The target is an ArsR family transcriptional regulator from Lactococcus.

Target sequence: MIKLYFINHCYSSKRAREWLTSYNIPFTEINVAKDDLSTSDFLHILSLTENGIDDILLERSTMYKKYHHSFEESSLSEMISFLKRYRTVIRTPIIVDETKLLVGFTENRARKFLPRFHKNIYFDFMAENKAE

Starting nanobody, numbered sequentially: QVQLVESGGGVVQPGRSLRLSCAASGFLRHVLEEGWYRQAPGKQRELVASIILLDGKTNYADSVKGRFTISRDNSKNTMYLQMNSLKPEDTAVYYCAKSKGGRPGSKNAYWGQGTQVTVSS

Predicted starting complex, target first:
């Protein structure tokens, strides 16, 4: 089951939701600002990242800028506690299932979430309409 | 530049025990998973044991289940592999690895230089 981690008033989060809906892809939504964020959610997301927790940090956020010096000496447990407290540091949207992760949204990168029969139709269409 | 160093390898007779240690030259921040891998002559490196730091969940290769135990001491930032009932088939170079994301074999993994374990009569 796909999970969409989103915030309100985020254009990329809106686009991700619209894209999933347009392909009739089942998903559940998690409001990063308001919903409970479990340690197991973080463990799963991190297990699919290339660079660990750094892949999900929003460096331009106010709380990141304020506290980033302390991150150099923090444990992962401390970082997760920090993110649970200061939700605006979490990069959104995050689209994740059992094996796949996307942080941020572009349609090209989101293709990996298409069902297998939709992928075949999509690839046939793209192959007929562009030289790649 | 953090380096991992394994210790505790050696030559032992079948049925004996060894305890491997993995120390880091500095702190590795935000480590997700730690593990032990081994490579025997002519074989690919394989996972032996791993531990996820936040919840303590462990994973073991079938060939070592019940004989080997991974553990760590958080206060010393040191990882261990207790190897009991050693067999000649356990002869290999043993490596420790730590990763911030994915499995310890990911692009973010930090690897030790390895320590030789030889089990022979």
């Amino acid at each position: 089951m796909i999970k969409l981690y989103f915030i309100n008033h985020c254009y990329s989060s809106k686009r991700a939701r619209e894209w999933l809906t347009s392909y009739n892809i089942p998903f559940t939504e998690i409001n990063v600002a308001k919903d409970d964020l479990s340690t197991s959610d973080f463990l799963h997301i991190l297990s699919l990242t290339e660079n660990g927790i750094d892949d999900i940090l929003l460096e331009r956020s106010t709380m990141y800028k304020k506290y980033h010096h302390s991150f150099e000496e923090s444990s992962l447990s401390e970082m997760i506690s920090f993110l649970k407290r200061y939700r605006t540091v979490i990069r959104t949207p995050i689209i994740v299932d059992e094996t796949k992760l996307l942080v941020g949204f572009t349609e090209n990168r989101a293709r990996k979430f298409l069902p297998r029969f939709h992928k075949n139709i999509y690839f046939d269409f793209m192959a007929e309409n562009k030289a790649e | 530049q953090v380096q991992l160093v394994e210790s505790g390898g050696g030559v032992v007779q079948p049925g004996r025990s060894l305890r491997l240690s993995c120390a880091a030259s500095g702190f590795l921040r935000h480590v997700l998973e730690e593990g032990w891998y081994r490579q025997a002559p002519g074989k690919q490196r394989e996972l032996v044991a791993s531990i996820i730091l936040l919840d303590g969940k462990t994973n073991y290769a079938d060939s070592v289940k019940g004989r080997f135990t991974i553990s760590r001491d958080n206060s010393k930032n040191t990882m261990y592999l207790q190897m009991n009932s050693l067999k000649p088939e356990d002869t290999a170079v043993y490596y420790c690895a730590k990763s911030k994301g994915g499995r310890p074999g990911s692009k973010n993994a930090y690897w030790g230089q390895g320590t030789q374990v030889t089990v022979s009569s």

Every structure and effect described here comes from computational prediction, not measurement.

## Variant 1

Problem: What does changing binder isoleucine 52 to aspartate, aspartate 55 to asparagine and asparagine 108 to aspartate do to the interaction?

Solution: It greatly loosens the predicted interaction. Originally, Ile52 grazes target Leu43, Asp55 rests against it, and Asn108 hydrogen-bonds to the backbone of target Glu50. The variant cannot be placed reliably. Added negative charge near a leucine and a glutamate may be responsible.

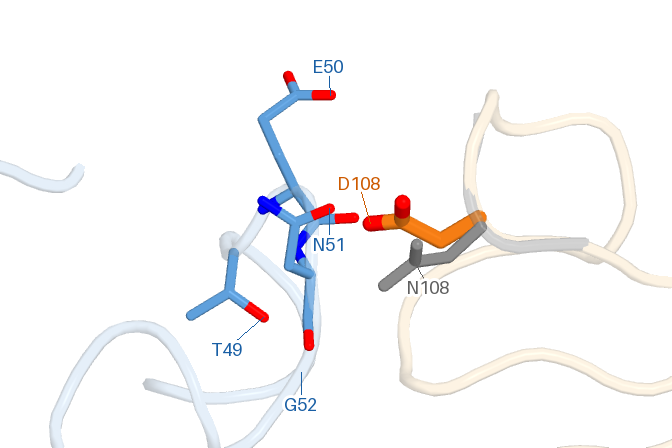
Asparagine 108 to aspartate, overlaid on the earlier pose near target Glu50 and Asn51, with the old side chain gray, the new one orange and the target blue. In every panel, a dashed line is a polar contact in that particular model; the discussion ignores those that don't recur across predictions.

## Variant 2

Problem: Does the variant with leucine 32 to threonine and lysine 100 to leucine lose affinity?

Solution: Yes, predicted affinity falls sharply. Leu32 had nestled against target Leu46, Ser47 and Leu76, while Lys100 formed a salt bridge with target Asp54. No dependable pose remains, and either replacement could be the cause.

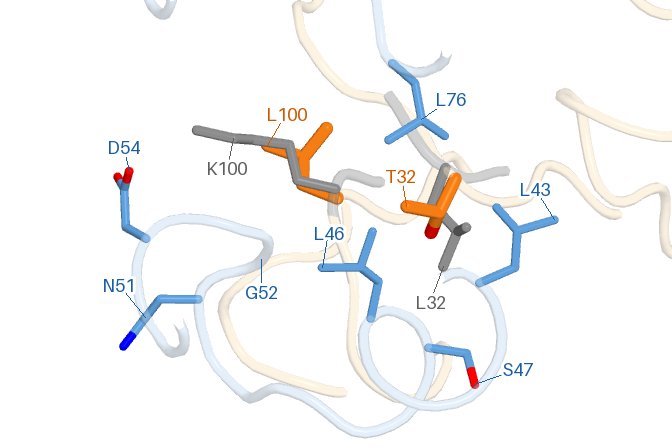
Leucine 32 to threonine and lysine 100 to leucine, with target Leu46, Asp54 and Leu76.

## Variant 3

Problem: Is the leucine 32 to phenylalanine variant a stronger binder than the running best?

Solution: Yes, it is predicted to be stronger and becomes the running best. This CDR1 ring keeps the contacts with target Leu46, Ser47 and Leu76 and also reaches Leu43. Fuller coverage of the leucine patch apparently outweighs a lost hydrogen bond between binder His30 and the backbone of target Phe71.

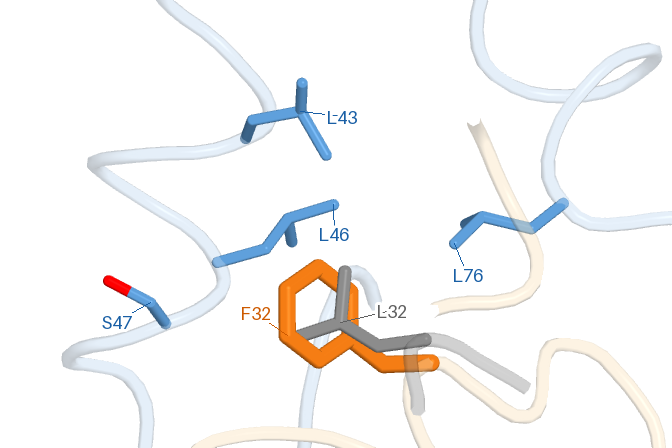
Leucine 32 to phenylalanine, with target Leu43, Leu46, Ser47 and Leu76.

## Variant 4

Problem: What do leucine 54 to valine, aspartate 55 to glutamate and glycine 101 to tyrosine do to the interaction?

Solution: They loosen the modelled interaction severely, leaving no reliable pose. Binder Leu54 had contacted target Leu43, Leu76, Ser77 and Ile80, with Asp55 also on Leu43 and Gly101 skimming the surface. Shorter reach at 54 or crowding at 101 might contribute.

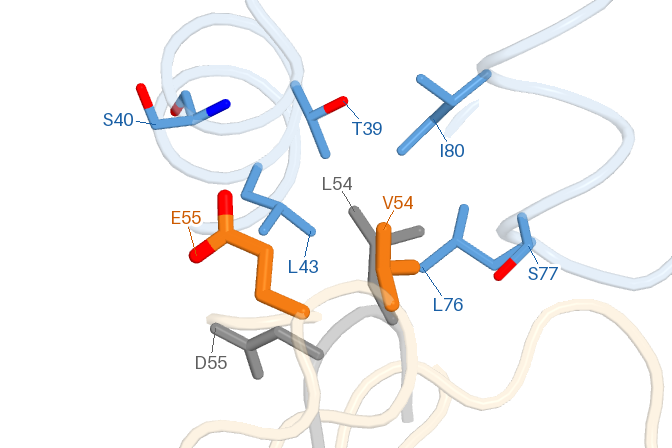
Leucine 54 to valine and aspartate 55 to glutamate, with target Leu43, Leu76 and Ile80.

## Variant 5

Problem: Does the variant with isoleucine 52 to phenylalanine and leucine 54 to tryptophan lose affinity?

Solution: Yes, much of the predicted affinity is lost. In CDR2, Ile52 had brushed target Leu43 and Leu54 had sat on the hydrophobic patch. The variant finds no convincing placement, perhaps because two large rings cannot fit together there.

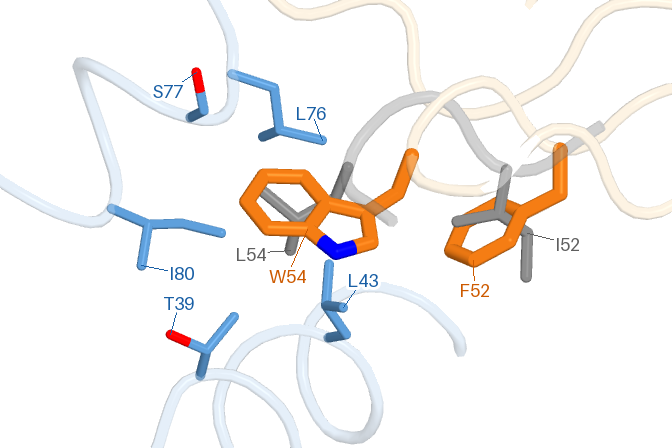
Isoleucine 52 to phenylalanine and leucine 54 to tryptophan, with target Leu43, Leu76 and Ile80.

## Variant 6

Problem: Is the leucine 54 to glycine variant a stronger binder than the running best?

Solution: No, it is predicted to be weaker. Glycine makes a backbone hydrogen bond to target Ser77 but gives up the packing against Leu43, Leu76 and Ile80, which probably explains the decline. Binder His30 also trades contact with target Leu76 for Phe71.

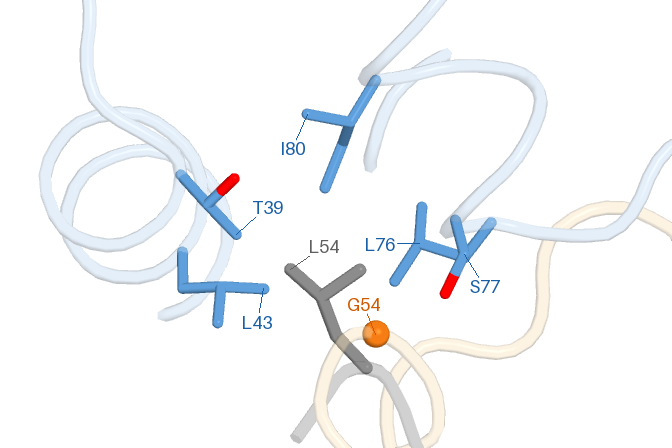
Leucine 54 to glycine, with target Leu43, Leu76, Ser77 and Ile80.

## Variant 7

Problem: What do lysine 100 to histidine and proline 104 to leucine do to the interaction?

Solution: They tighten the predicted interaction, and both CDR3 replacements are kept. In the running best, Lys100 only grazes target Asp54 and its neighbours. His100 also touches lightly, and neither residue at 104 makes lasting contact. Binder His30 gains packing and a hydrogen bond with target Phe71, so the benefit may be indirect.

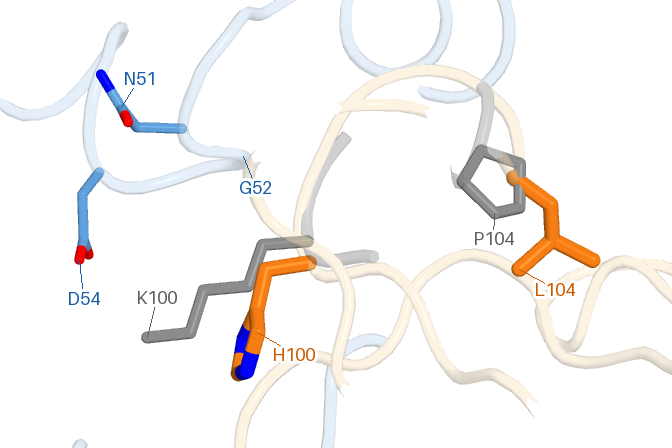
Lysine 100 to histidine and proline 104 to leucine, with target Asn51, Gly52 and Asp54.

## Variant 8

Problem: Does the phenylalanine 32 to leucine variant lose affinity?

Solution: Yes, computed affinity drops steeply. Phenylalanine had covered target Leu43, Leu46, Ser47 and Leu76, whereas leucine yields no trustworthy pose. Leucine sufficed for a pose at the start, suggesting that the ring matters more alongside binder His100 and Leu104.

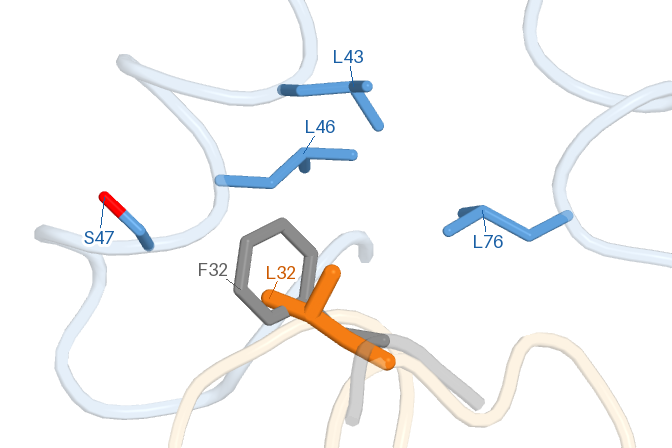
Phenylalanine 32 to leucine, with target Leu43, Leu46, Ser47 and Leu76.

## Variant 9

Problem: Is the variant with glutamate 33 to leucine and leucine 53 to proline a stronger binder than the running best?

Solution: Yes, it is modelled as stronger, and both replacements carry forward. Neither position steadily touches the target before or after, and some contacts disappear, including binder Leu54 against target Ile80. The contacts do not explain this gain.

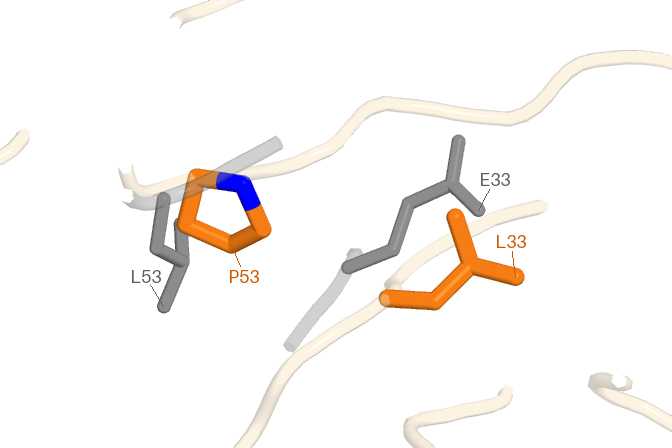
Glutamate 33 to leucine and leucine 53 to proline, with no target residue near enough to draw.

## Variant 10

Problem: What do leucine 28 to isoleucine, lysine 57 to arginine and lysine 107 to proline do to the interaction?

Solution: They tighten the computed interaction and join the running best. None of the old residues had a persistent contact. Now Arg57 brushes target Leu43 and Pro107 brushes target Glu50, while Ile28 stays clear. Proline might steady CDR3, but no single replacement can be credited.

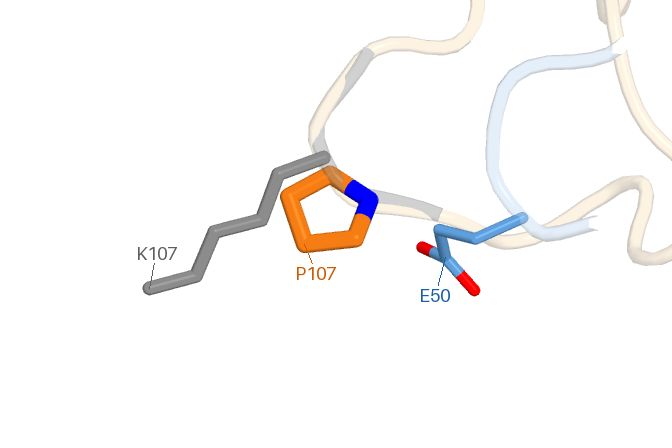
Lysine 107 to proline, with target Glu50.

## Variant 11

Problem: Does the variant with arginine 29 to threonine and leucine 54 to phenylalanine lose affinity?

Solution: Yes, the predicted loss is large. Thr29 still touches target Glu72 but lacks arginine's salt bridges to Asp54 and Glu72. Phe54 adds contacts with target Thr39 and Ile80, while binder His30 loses its backbone hydrogen bond with target Ser74. The missing charge pairs are a plausible cause, though the ring may contribute.

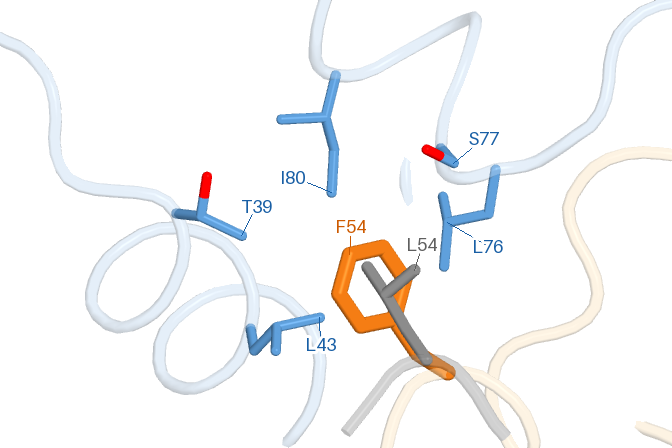
Leucine 54 to phenylalanine, with target Thr39, Leu43, Leu76 and Ile80.

## Variant 12

Problem: Is the valine 31 to asparagine variant a stronger binder than the running best?

Solution: No, it is expected to be weaker. Both side chains merely graze target Leu76, so the contacts offer no clear explanation.

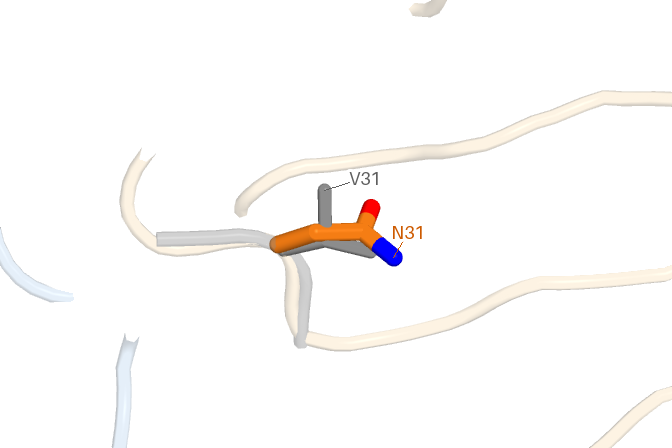
Valine 31 to asparagine, with no target residue near enough to draw.

## Variant 13

Problem: What does arginine 29 to tyrosine do to the interaction?

Solution: It greatly loosens the predicted interaction. Tyrosine lies against target Glu72, Glu73 and Ser74, but the salt bridges to Asp54 and Glu72 vanish, as does the backbone bond between binder His30 and target Ser74. This acidic patch seems to need positive charge more than extra packing.

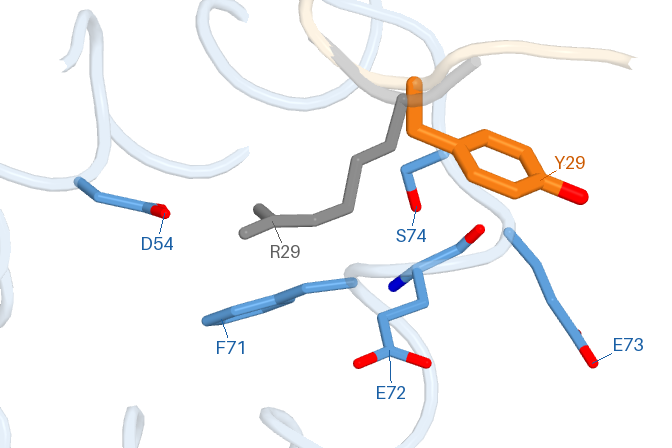
Arginine 29 to tyrosine, with target Asp54, Glu72, Glu73 and Ser74.

## Variant 14

Problem: Does the variant with phenylalanine 32 to threonine and arginine 103 to asparagine lose affinity?

Solution: Yes, modelled affinity declines. Of the ring's partners, Thr32 retains only target Leu46, and Asn103 gives up a salt bridge with target Glu50. Either loss could matter, even though binder Ile52 now settles against target Leu43.

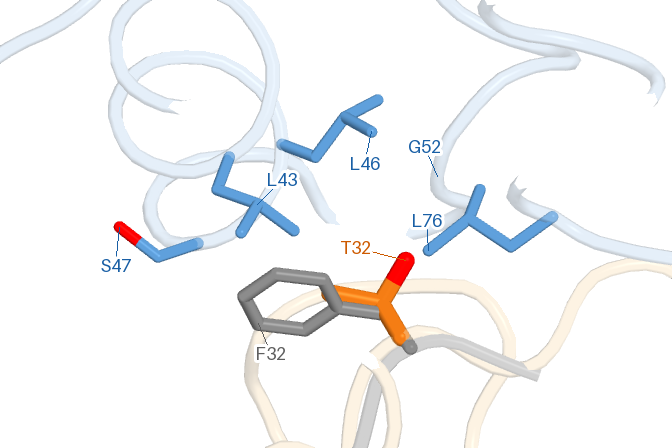
Phenylalanine 32 to threonine, with target Leu43, Leu46, Ser47 and Leu76.

## Variant 15

Problem: Is the variant with valine 31 to isoleucine, aspartate 55 to proline and arginine 103 to proline a stronger binder than the running best?

Solution: No, it is predicted to be far weaker. Position 31 still grazes target Leu76, but Pro55 pulls back from target Leu43 and Pro103 loses the salt bridge to target Glu50. Binder Leu54 also leaves target Leu43 and Leu76, possibly because the prolines reshape the loops.

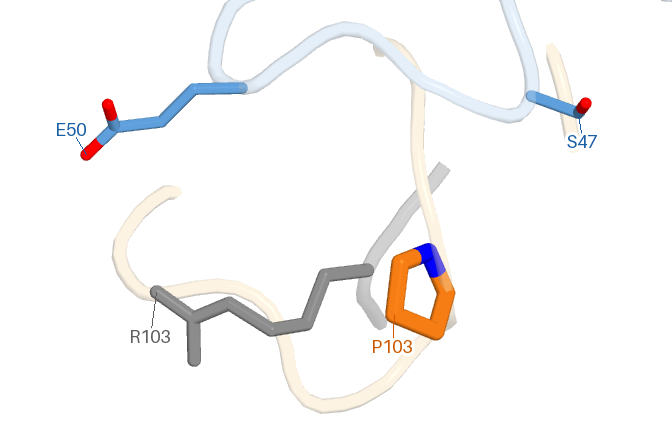
Arginine 103 to proline, with target Ser47 and Glu50.

## What the target wants

The overall best is variant 10, predicted to bind far better than the start. It carries Ile28, Phe32, Leu33, Pro53, Arg57, His100, Leu104 and Pro107.

Final sequence: QVQLVESGGGVVQPGRSLRLSCAASGFIRHVFLEGWYRQAPGKQRELVASIIPLDGRTNYADSVKGRFTISRDNSKNTMYLQMNSLKPEDTAVYYCAKSHGGRLGSPNAYWGQGTQVTVSS

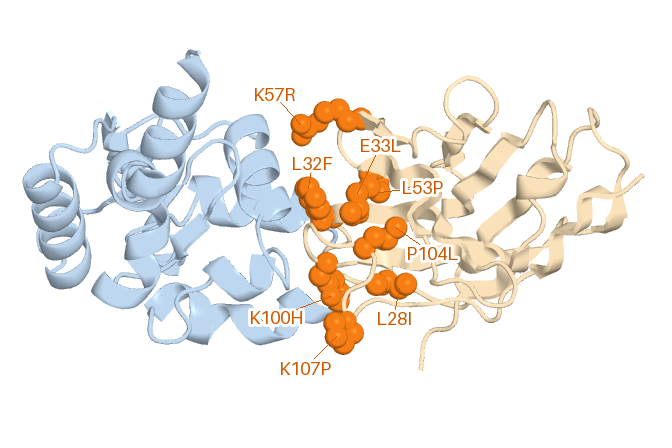
The final complex, with the target pale blue, the binder pale orange and side chains that differ from the start as orange spheres.

The predictions favor phenylalanine at binder position 32 and leucine at 54, covering the target's helical patch of Leu43, Leu46 and Leu76. They also favor arginine at 29, paired with target Asp54 and Glu72. In the final model, binder Arg103 pairs with target Glu50, while binder His30 and Gly102 hydrogen-bond to the target's backbone, though none of these is tested alone.

The predictions argue against removing the charge at 29, shrinking 32 or 54, or placing asparagine at 31. Bulky rings in CDR2 and prolines at 55 and 103 also fare poorly, but appear only in combinations. Positions with little direct contact are worth exploring, since several predicted gains arise there.